A nanobody against a clostridial PqqD family protein

Our target is a PqqD family protein from Clostridia, possibly a single domain of it, with this sequence: MKLKDTYISHESDGEQVLVDTSCEFSGVIRNNSTSAFIVELLRHDTTLDEIADAMFEKYDAPRDRLRADAEAVIEKLRSVGAIEE

The site lies mostly along two stretches of strand and loop, Ile8 to Cys23 and Phe25 to Asn32, with Lys76 and Val80 on a neighbouring helix.

We start from this nanobody, numbered sequentially along its chain: QVQLVESGGGLVQPGGSLRLSCAASGFKEDILLSAWFRQAPGKEREGVSWLFDEDGEPTYVDSVKDRFTISRHNANNTVYLQMNMLKPEDTAIYYCAALEWLDDGDGDYFYNYWGQGTQVTVSS

Predicted complex (target, then binder):
């Protein structure tokens, strides 16, 4: 899975904003720094387990919690059609 | 009431230039994102350009890169699209869009507001 290539990002004040340049999604997504990290991993084809592993190397938290957090971010992105499977 | 009003469309020959304006009024908060979209006859509406701040780095769809320039003047709440080296394939209704900054803290997505559109026709 990966983020659609039509999504561009803007970062300001520790937040990330995603915009769909194809206009299939006519809003924006605001991400905190953790969600932004996950989104940047989604720039290339990846898996939930690979994302969880990358988060586990970066954050001092249990891997199962990090995997659940990543899954929630991915599901939000899916709900607006931002994920290519 | 939020209003976006486009102007500056018209008929122009290939290679010509037009400058579109989008006057915004009635926003309660700062505008987070300013954008231009277009819809050619028989086609779906497509994005043209995006600008987050007056001083931000603009983004363009590849087909208009180096020909179109988006700018925003916060002092008069106006967004511009300078269109140079116009081609027949640029013929479309051009829409201004804006996203208001909503400080509600939910971290989800925000609404766009849309103008009524201005016609640009590039033809010999």
């Amino acid at each position: 899975m990966k983020l659609k290539d039509t999504y561009i990002s803007h970062e300001s004040d520790g937040e990330q904003v995603l915009v769909d340049t194809s206009c299939e999604f006519s809003g924006v997504i605001r991400n905190n720094s953790t969600s932004a990290f996950i989104v940047e991993l989604l720039r290339h084809d990846t898996t939930l387990d690979e994302i969880a592993d990358a988060m586990f190397e970066k954050y001092d938290a249990p891997r199962d919690r990090l995997r659940a957090d990543a899954e929630a971010v991915i599901e939000k992105l899916r709900s607006v059609g931002a994920i290519e499977e | 009431q939020v209003q976006l009003v486009e102007s500056g469309g018209g008929l122009v020959q290939p290679g010509g230039s037009l400058r579109l304006s989008c006057a915004a009024s009635g926003f309660k908060e700062d505008i987070l994102l300013s954008a231009w979209f277009r819809q050619a006859p028989g086609k779906e509406r497509e994005g043209v350009s995006w600008l987050f701040d007056e001083d931000g780095e603009p983004t363009y769809v590849d087909s208009v890169k180096d020909r179109f320039t988006i700018s925003r003047h916060n002092a008069n709440n106006t967004v511009y699209l300078q269109m140079n080296m116009l081609k027949p394939e640029d013929t479309a209704i051009y829409y201004c869009a804006a996203l208001e900054w909503l400080d509600d803290g939910d971290g989800d997505y925000f609404y766009n507001y849309w103008g009524q559109g201005t016609q640009v026709t590039v033809s010999s």

Its CDR2 residues Trp50, Phe52 and Thr59 cover the target's Ile8, His10, Val17, Val19 and Thr21, while framework Phe37 touches Cys23. CDR3 runs along the target's Val28 and Arg30, and its Asp108 forms a salt bridge with Lys76. All structures here are computed, and every statement about binding is a prediction from a modelled interface, with nothing measured. Substitutions always refer to the binder.

Step 1. We try F52L, D108W and F110H together, and predicted affinity is about the same as for the start. They remove an aromatic ring from the target's His10, Val17 and Val19, take away the acid paired with Lys76, and alter a residue grazing Ser26 and Gly27. The variant has no reliable modelled pose, so we cannot say what replaces those contacts. We keep the starting design.

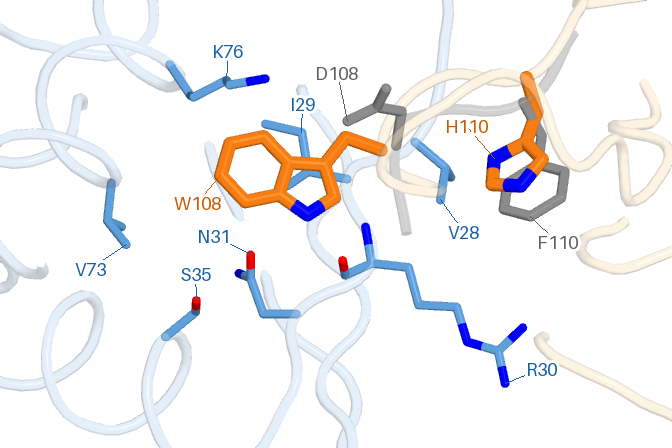
D108W and F110H near the target's Val28, Arg30 and Lys76, with old side chains gray, new ones orange and target residues blue. Throughout, dashed lines are the polar contacts of just the one model drawn; the discussion ignores those that don't recur across predictions.

Step 2. The combination F52Y, L99E and G107L is predicted to impair binding. The binder's Leu99 lies against the target's Val28, where a charged glutamate may be unwelcome, and leucine adds bulk at 107, close to Arg30 and Lys76. With three changes and an uncertain pose, we cannot single out a cause.

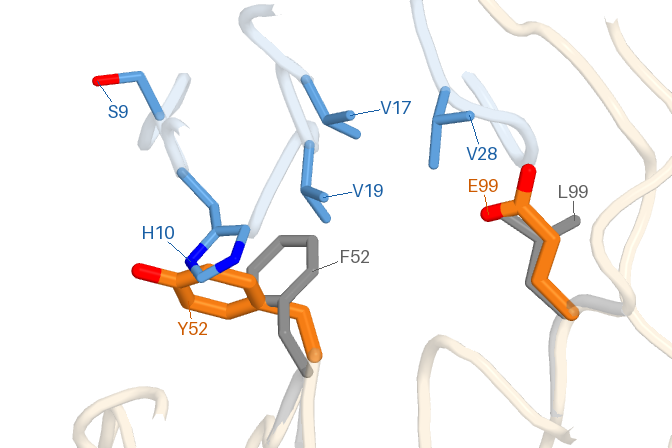
F52Y and L99E laid onto the earlier pose, near the target's His10, Val17, Val19 and Val28.

Step 3. With D108E, predicted affinity is essentially unchanged. The longer CDR3 side chain gives up the salt bridge to the target's Lys76 and rests on Phe25, while the binder's Asp106 gains a hydrogen bond to Asn32. The gains and the loss may cancel, and we stay with the start.

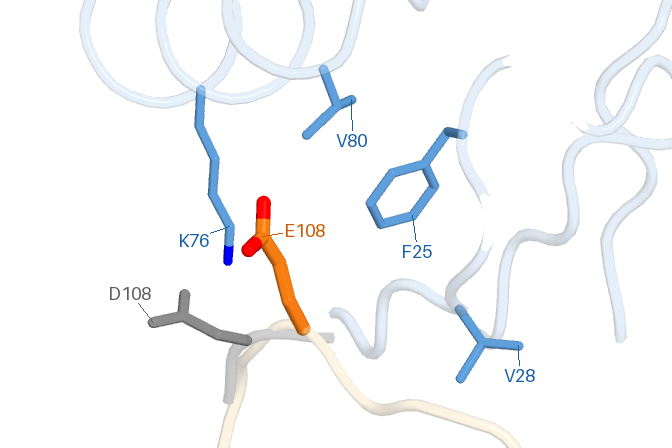
D108E among the target's Phe25, Val28, Lys76 and Val80.

Step 4. I31V, in CDR1, leaves predicted binding about where it was. Neither isoleucine nor valine makes a lasting contact with the target, so trimming one methyl group probably goes unnoticed at the interface. It is not carried forward.

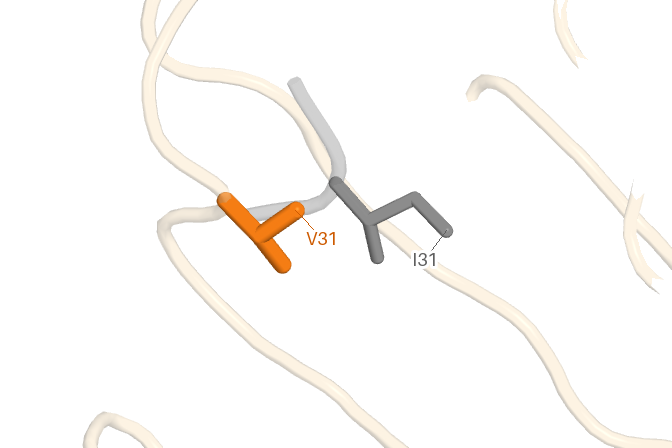
I31V, with no target residue close enough to be drawn.

Step 5. Next is D53T, in CDR2, and predicted affinity holds level. The aspartate only brushes the target's His10, and threonine has no consistent partner. The binder's Trp50 picks up Ile8 without evident benefit, and the start remains the best design so far.

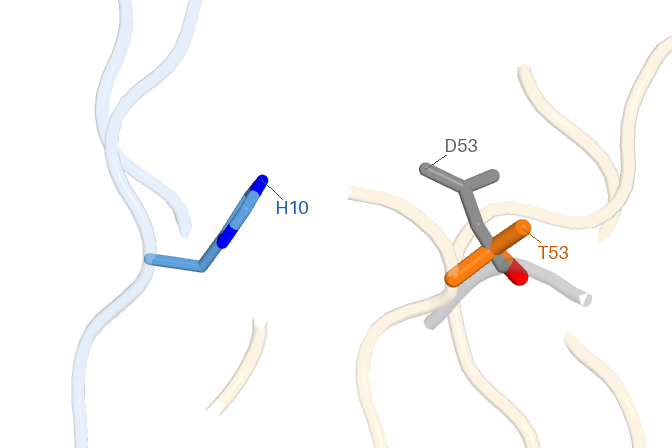
D53T beside the target's His10.

Step 6. For F52Q, D53Q and Y109F, predicted affinity is lower. The binder's Tyr109 hydrogen-bonds to the target's Val28 through its backbone, which phenylalanine could also do. Putting a polar glutamine at 52, over Val17 and Val19, looks more disruptive, but that is a guess, since the variant cannot be placed with confidence.

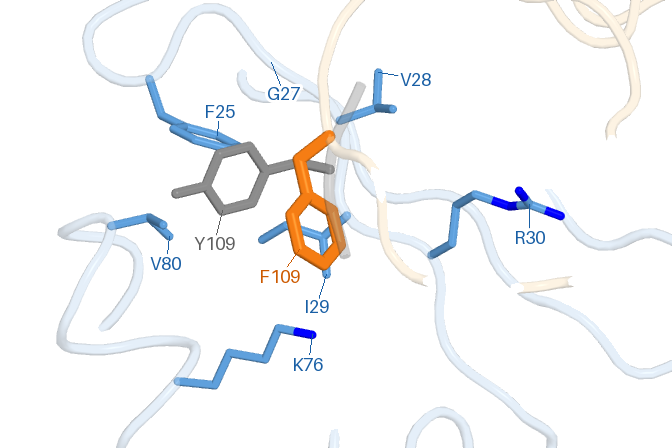
Y109F near the target's Gly27, Val28, Ile29 and Arg30.

Step 7. Together, D53T, T59L and F110Y are predicted to improve binding greatly. Leu59 offers the target's Ile8 a more hydrophobic partner than threonine, Tyr110 settles on Phe25 where phenylalanine only skimmed Ser26 and Gly27, and Thr53 stays clear of the target. The framework engages further, with Arg45 against Cys23 and Gly47 making a backbone hydrogen bond to Thr21. Meanwhile, the binder's Phe52 leaves Val19, its Asp108 loses the Lys76 salt bridge, and its Glu54 approaches the like-charged Asp13. D53T alone was neutral, which points toward the other two substitutions without separating them. All three enter the best design so far.

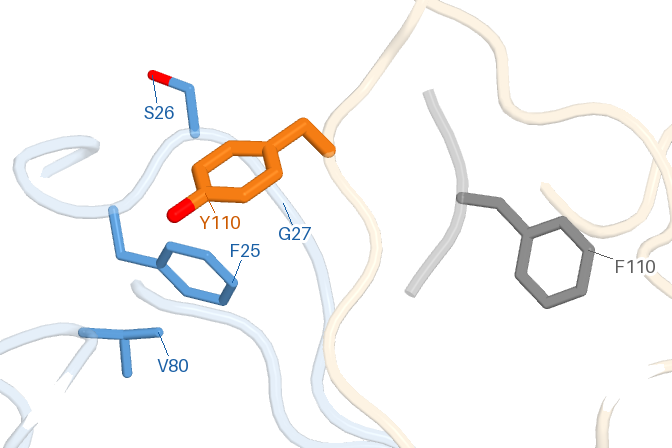
F110Y near the target's Phe25, Ser26, Gly27 and Val80, with the old binder laid onto the new pose.

Step 8. On this new background we try D55Q, and predicted affinity is much lower. In CDR2, Asp55 hydrogen-bonds to the target's His10 and Ser12, whereas glutamine merely leans on Ser12. A short carboxylate appears to have the reach and chemistry that these two polar residues need, so we keep it.

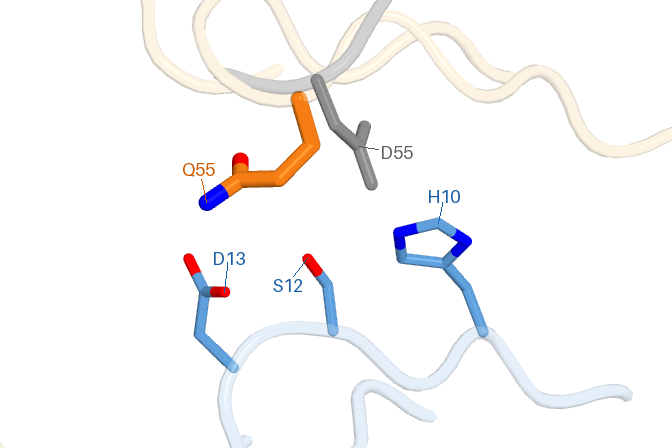
D55Q beside the target's His10, Ser12 and Asp13.

Step 9. We return to D108E, which is now predicted to improve binding. Aspartate touches the target's Val80, and glutamate, one methylene longer, spans both Val80 and Phe25, although the binder's Tyr109 slips off Val28. Unlike in step 3, there is no salt bridge left to sacrifice, which may explain the different result. Glu108 joins the best design so far.

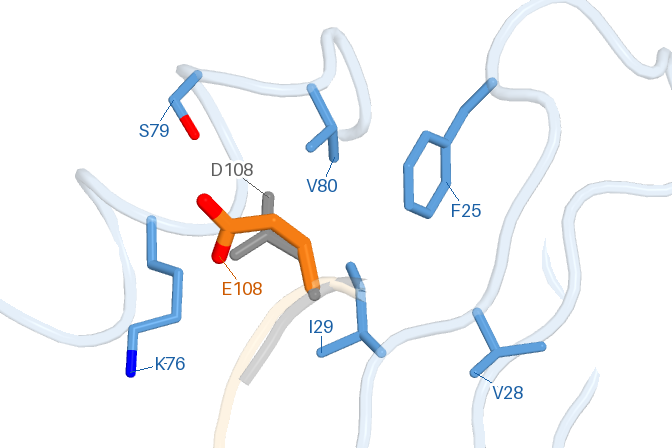
D108E near the target's Phe25, Lys76, Ser79 and Val80.

Step 10. F52H, D55S and L99W are predicted to impair binding severely. They alter the binder's contacts with His10 and Val17, with His10 and Ser12, and with Val28, respectively, and no dependable pose emerges. Step 8 makes the loss of Asp55 a suspect, though the more polar ring at 52 or the bulk at 99 could contribute.

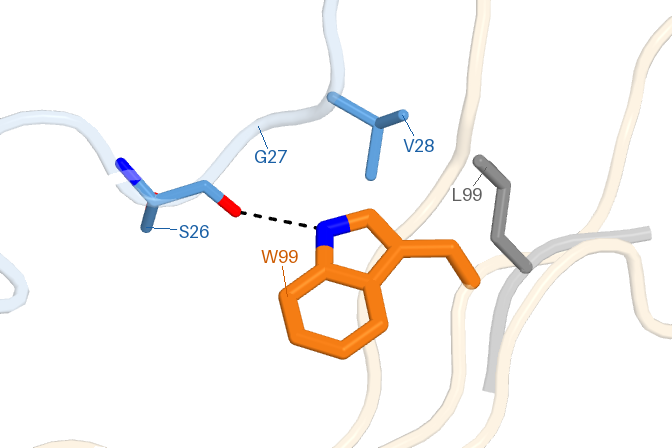
L99W beside the target's Ser26, Gly27 and Val28.

Step 11. When we combine F52W, E54M and L99R, predicted affinity is lower. Trp52 still covers the target's His10 and Val17, and Met54 removes the like-charge pairing with Asp13. But Arg99 hardly reaches Val28, and the binder's Tyr111 loses that valine too. Poorer coverage of Val28 may outweigh the new contacts, which are binder Leu33 on that same valine, Trp50 on Ile8 and Asp55 lying against His10.

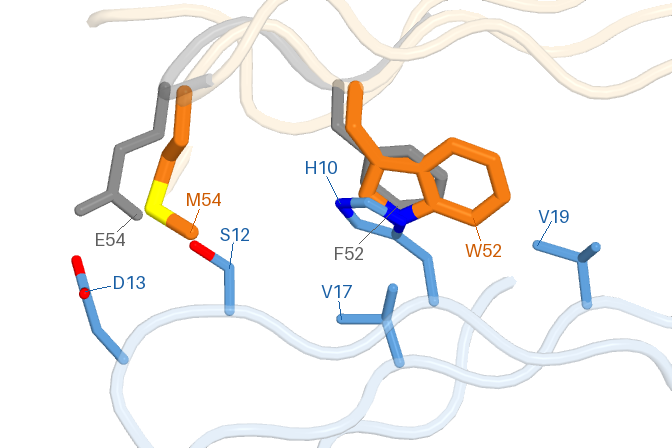
F52W and E54M near the target's His10, Ser12, Asp13 and Val17.

Step 12. The single substitution L59N sends predicted affinity far lower. Leucine sits against the target's Ile8, and asparagine is similar in size but polar. The variant's pose is unresolved, yet the comparison suggests that this CDR2 position needs a hydrophobic side chain. Leu59 stays.

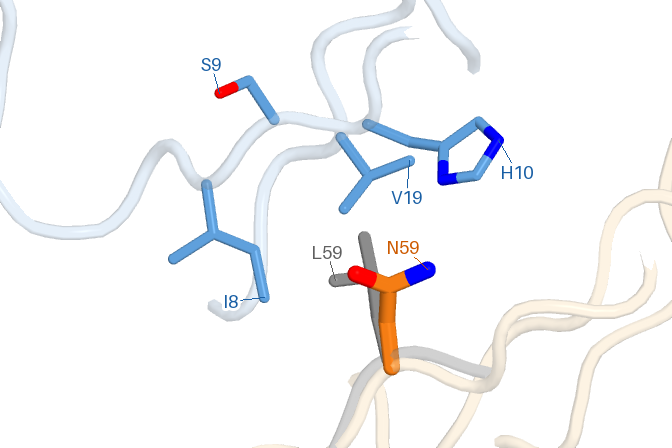
L59N laid onto the earlier pose, near the target's Ile8, His10 and Val19.

Step 13. With F52W, D104Y and G107D, predicted binding is much weaker. Trp52 retains the target's His10 and Val17, and Tyr104 loses a marginal contact with Arg30. Asp107 keeps the backbone hydrogen bond to Arg30 and even adds a salt bridge to Lys76, while Tyr109 regains Val28. However, the binder's Asp106 loses its contact with Asn31 and its hydrogen bonds to Asn32. The new salt bridge may come at the expense of the loop's fit.

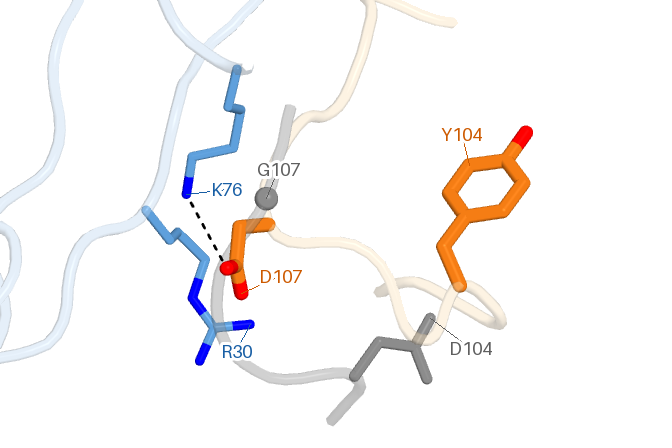
G107D and D104Y near the target's Arg30 and Lys76.

Step 14. D106Q, G107Q and Y111N, all in CDR3, are predicted to impair binding heavily. They replace the aspartate bonded to the target's Asn32, the glycine paired with Arg30, and the tyrosine lying over Ser26, Gly27 and Val28. The model offers no trustworthy pose, and any of these changes could be responsible.

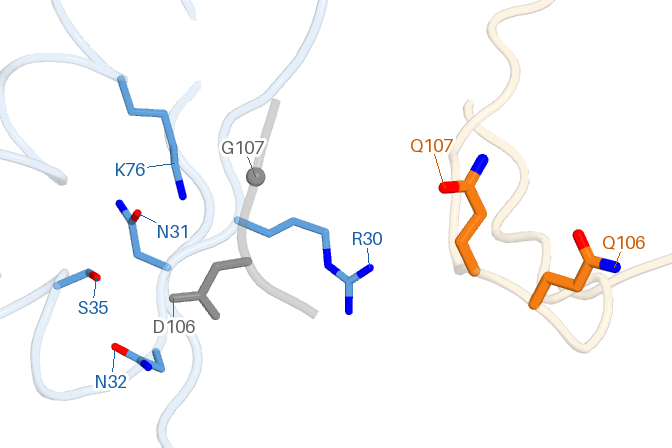
D106Q and G107Q laid onto the earlier pose, near the target's Arg30, Asn31, Asn32 and Lys76.

Step 15. For G107E, Y109H and Y111F, predicted affinity is far lower. All three positions keep their backbone hydrogen bonds, to the target's Arg30, Val28 and Ser26 respectively. His109 still touches Arg30, and Phe111 keeps Gly27 and Val28 but no longer lies against Ser26. As in step 13, the binder's Asp106 lets go of Asn31 and its bonds to Asn32. A side chain at 107 may disturb its neighbour, although we never change that glycine alone.

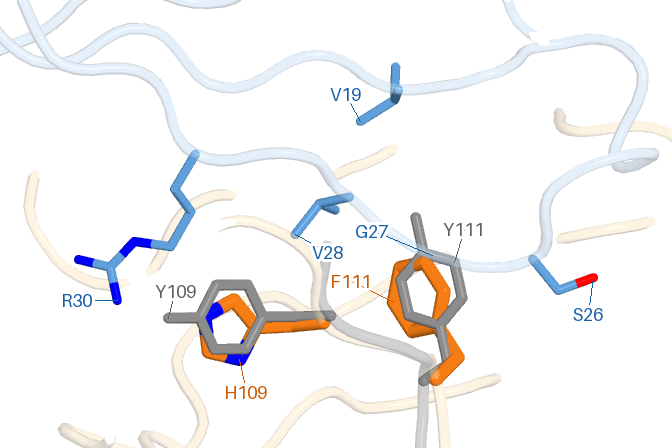
Y111F and Y109H near the target's Ser26, Gly27, Val28 and Arg30.

Step 16. Y110Q makes little difference to predicted affinity. Tyrosine rests on the target's Phe25, while glutamine only grazes Phe25, Ser26 and Gly27, and the binder's Tyr109 recovers Val28. An aromatic ring at 110 therefore seems dispensable in this background, but with no gain we keep the tyrosine.

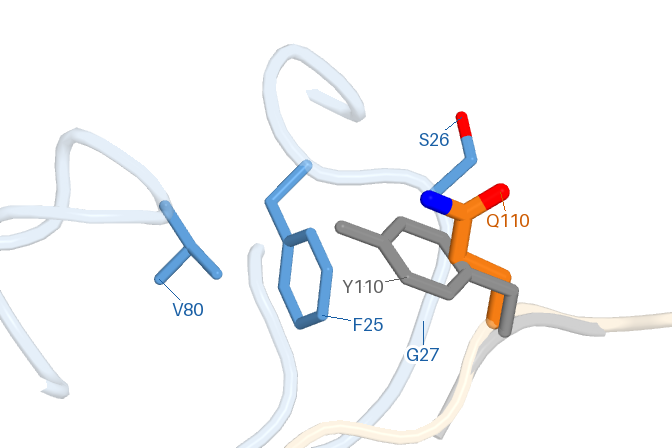
Y110Q beside the target's Phe25, Ser26, Gly27 and Val80.

Step 17. One position along, Y111L is predicted to impair binding sharply. Leucine preserves the backbone hydrogen bond to the target's Ser26 and the contacts with Ser26 and Gly27, but misses Val28. The binder's Tyr109 regains that valine without making up the loss. The tyrosine's broad, flat side chain probably covers this strand in a way that leucine cannot, and it stays.

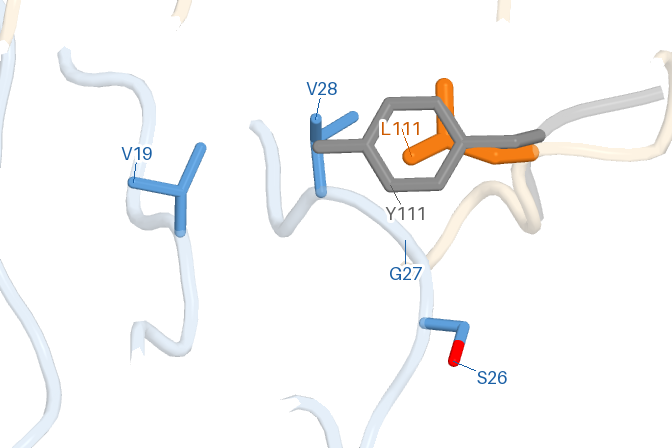
Y111L near the target's Val19, Ser26, Gly27 and Val28.

Step 18. With L102S, predicted affinity is higher. This CDR3 position hydrogen-bonds to the target's Arg30 through its backbone both before and after, and the binder's Leu32, in CDR1, now touches Arg30 as well. A small polar side chain may leave room for that contact, though the contacts do not establish the cause. We keep Ser102.

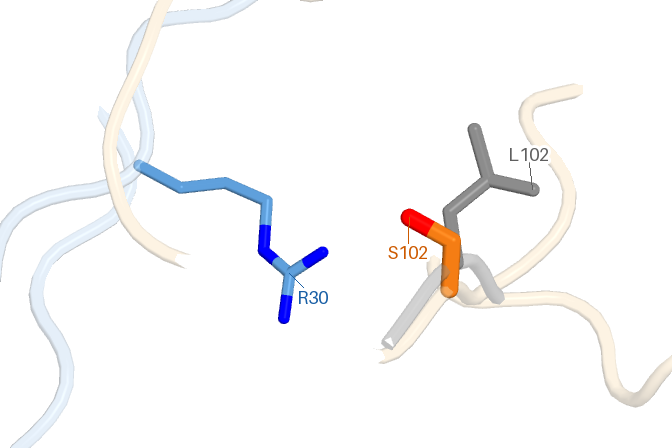
L102S beside the target's Arg30.

The best design overall carries D53T, T59L, L102S, D108E and F110Y. It has a confidently modelled interface and a much higher predicted affinity than the start.

Its sequence is: QVQLVESGGGLVQPGGSLRLSCAASGFKEDILLSAWFRQAPGKEREGVSWLFTEDGEPLYVDSVKDRFTISRHNANNTVYLQMNMLKPEDTAIYYCAALEWSDDGDGEYYYNYWGQGTQVTVSS

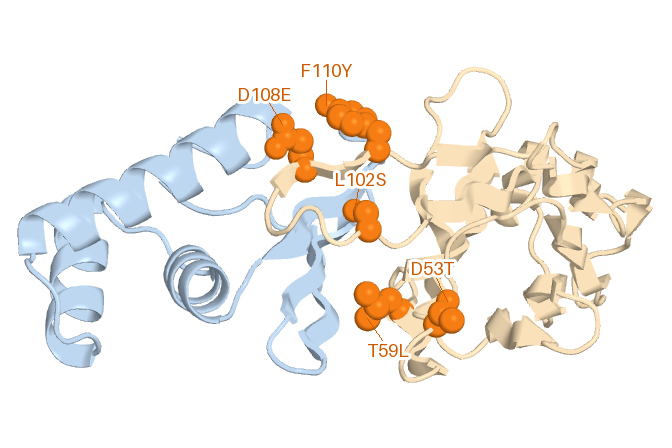
The final complex, with the target pale blue, the binder pale orange and side chains that differ from the start as orange spheres.

So what does this target want? On the CDR2 side, the predictions favor a hydrophobic leucine at 59 against the target's Ile8 and an aspartate at 55 bonding to His10. The binder's Trp50 and Phe52 cover the neighbouring valines, and its framework meets Thr21 and Cys23.

In CDR3, they favor a backbone that pairs with the target's Ser26, Val28 and Arg30 through positions 111, 109 and 107. Tyr111 should lie across the strand as far as Val28, Glu108 should span Phe25 and Val80, and a small serine suits 102. Position 110 tolerates glutamine as well as tyrosine. Keeping Leu99 on Val28, and Gly107 beside an Asp106 bonded to Asn32, also looks prudent, although that evidence comes only from combined substitutions.

The predictions argue against asparagine at 59, glutamine at 55 and leucine at 111, each costly by itself. They also give no reason to chase a salt bridge to the target's Lys76 at the expense of this packing and hydrogen bonding.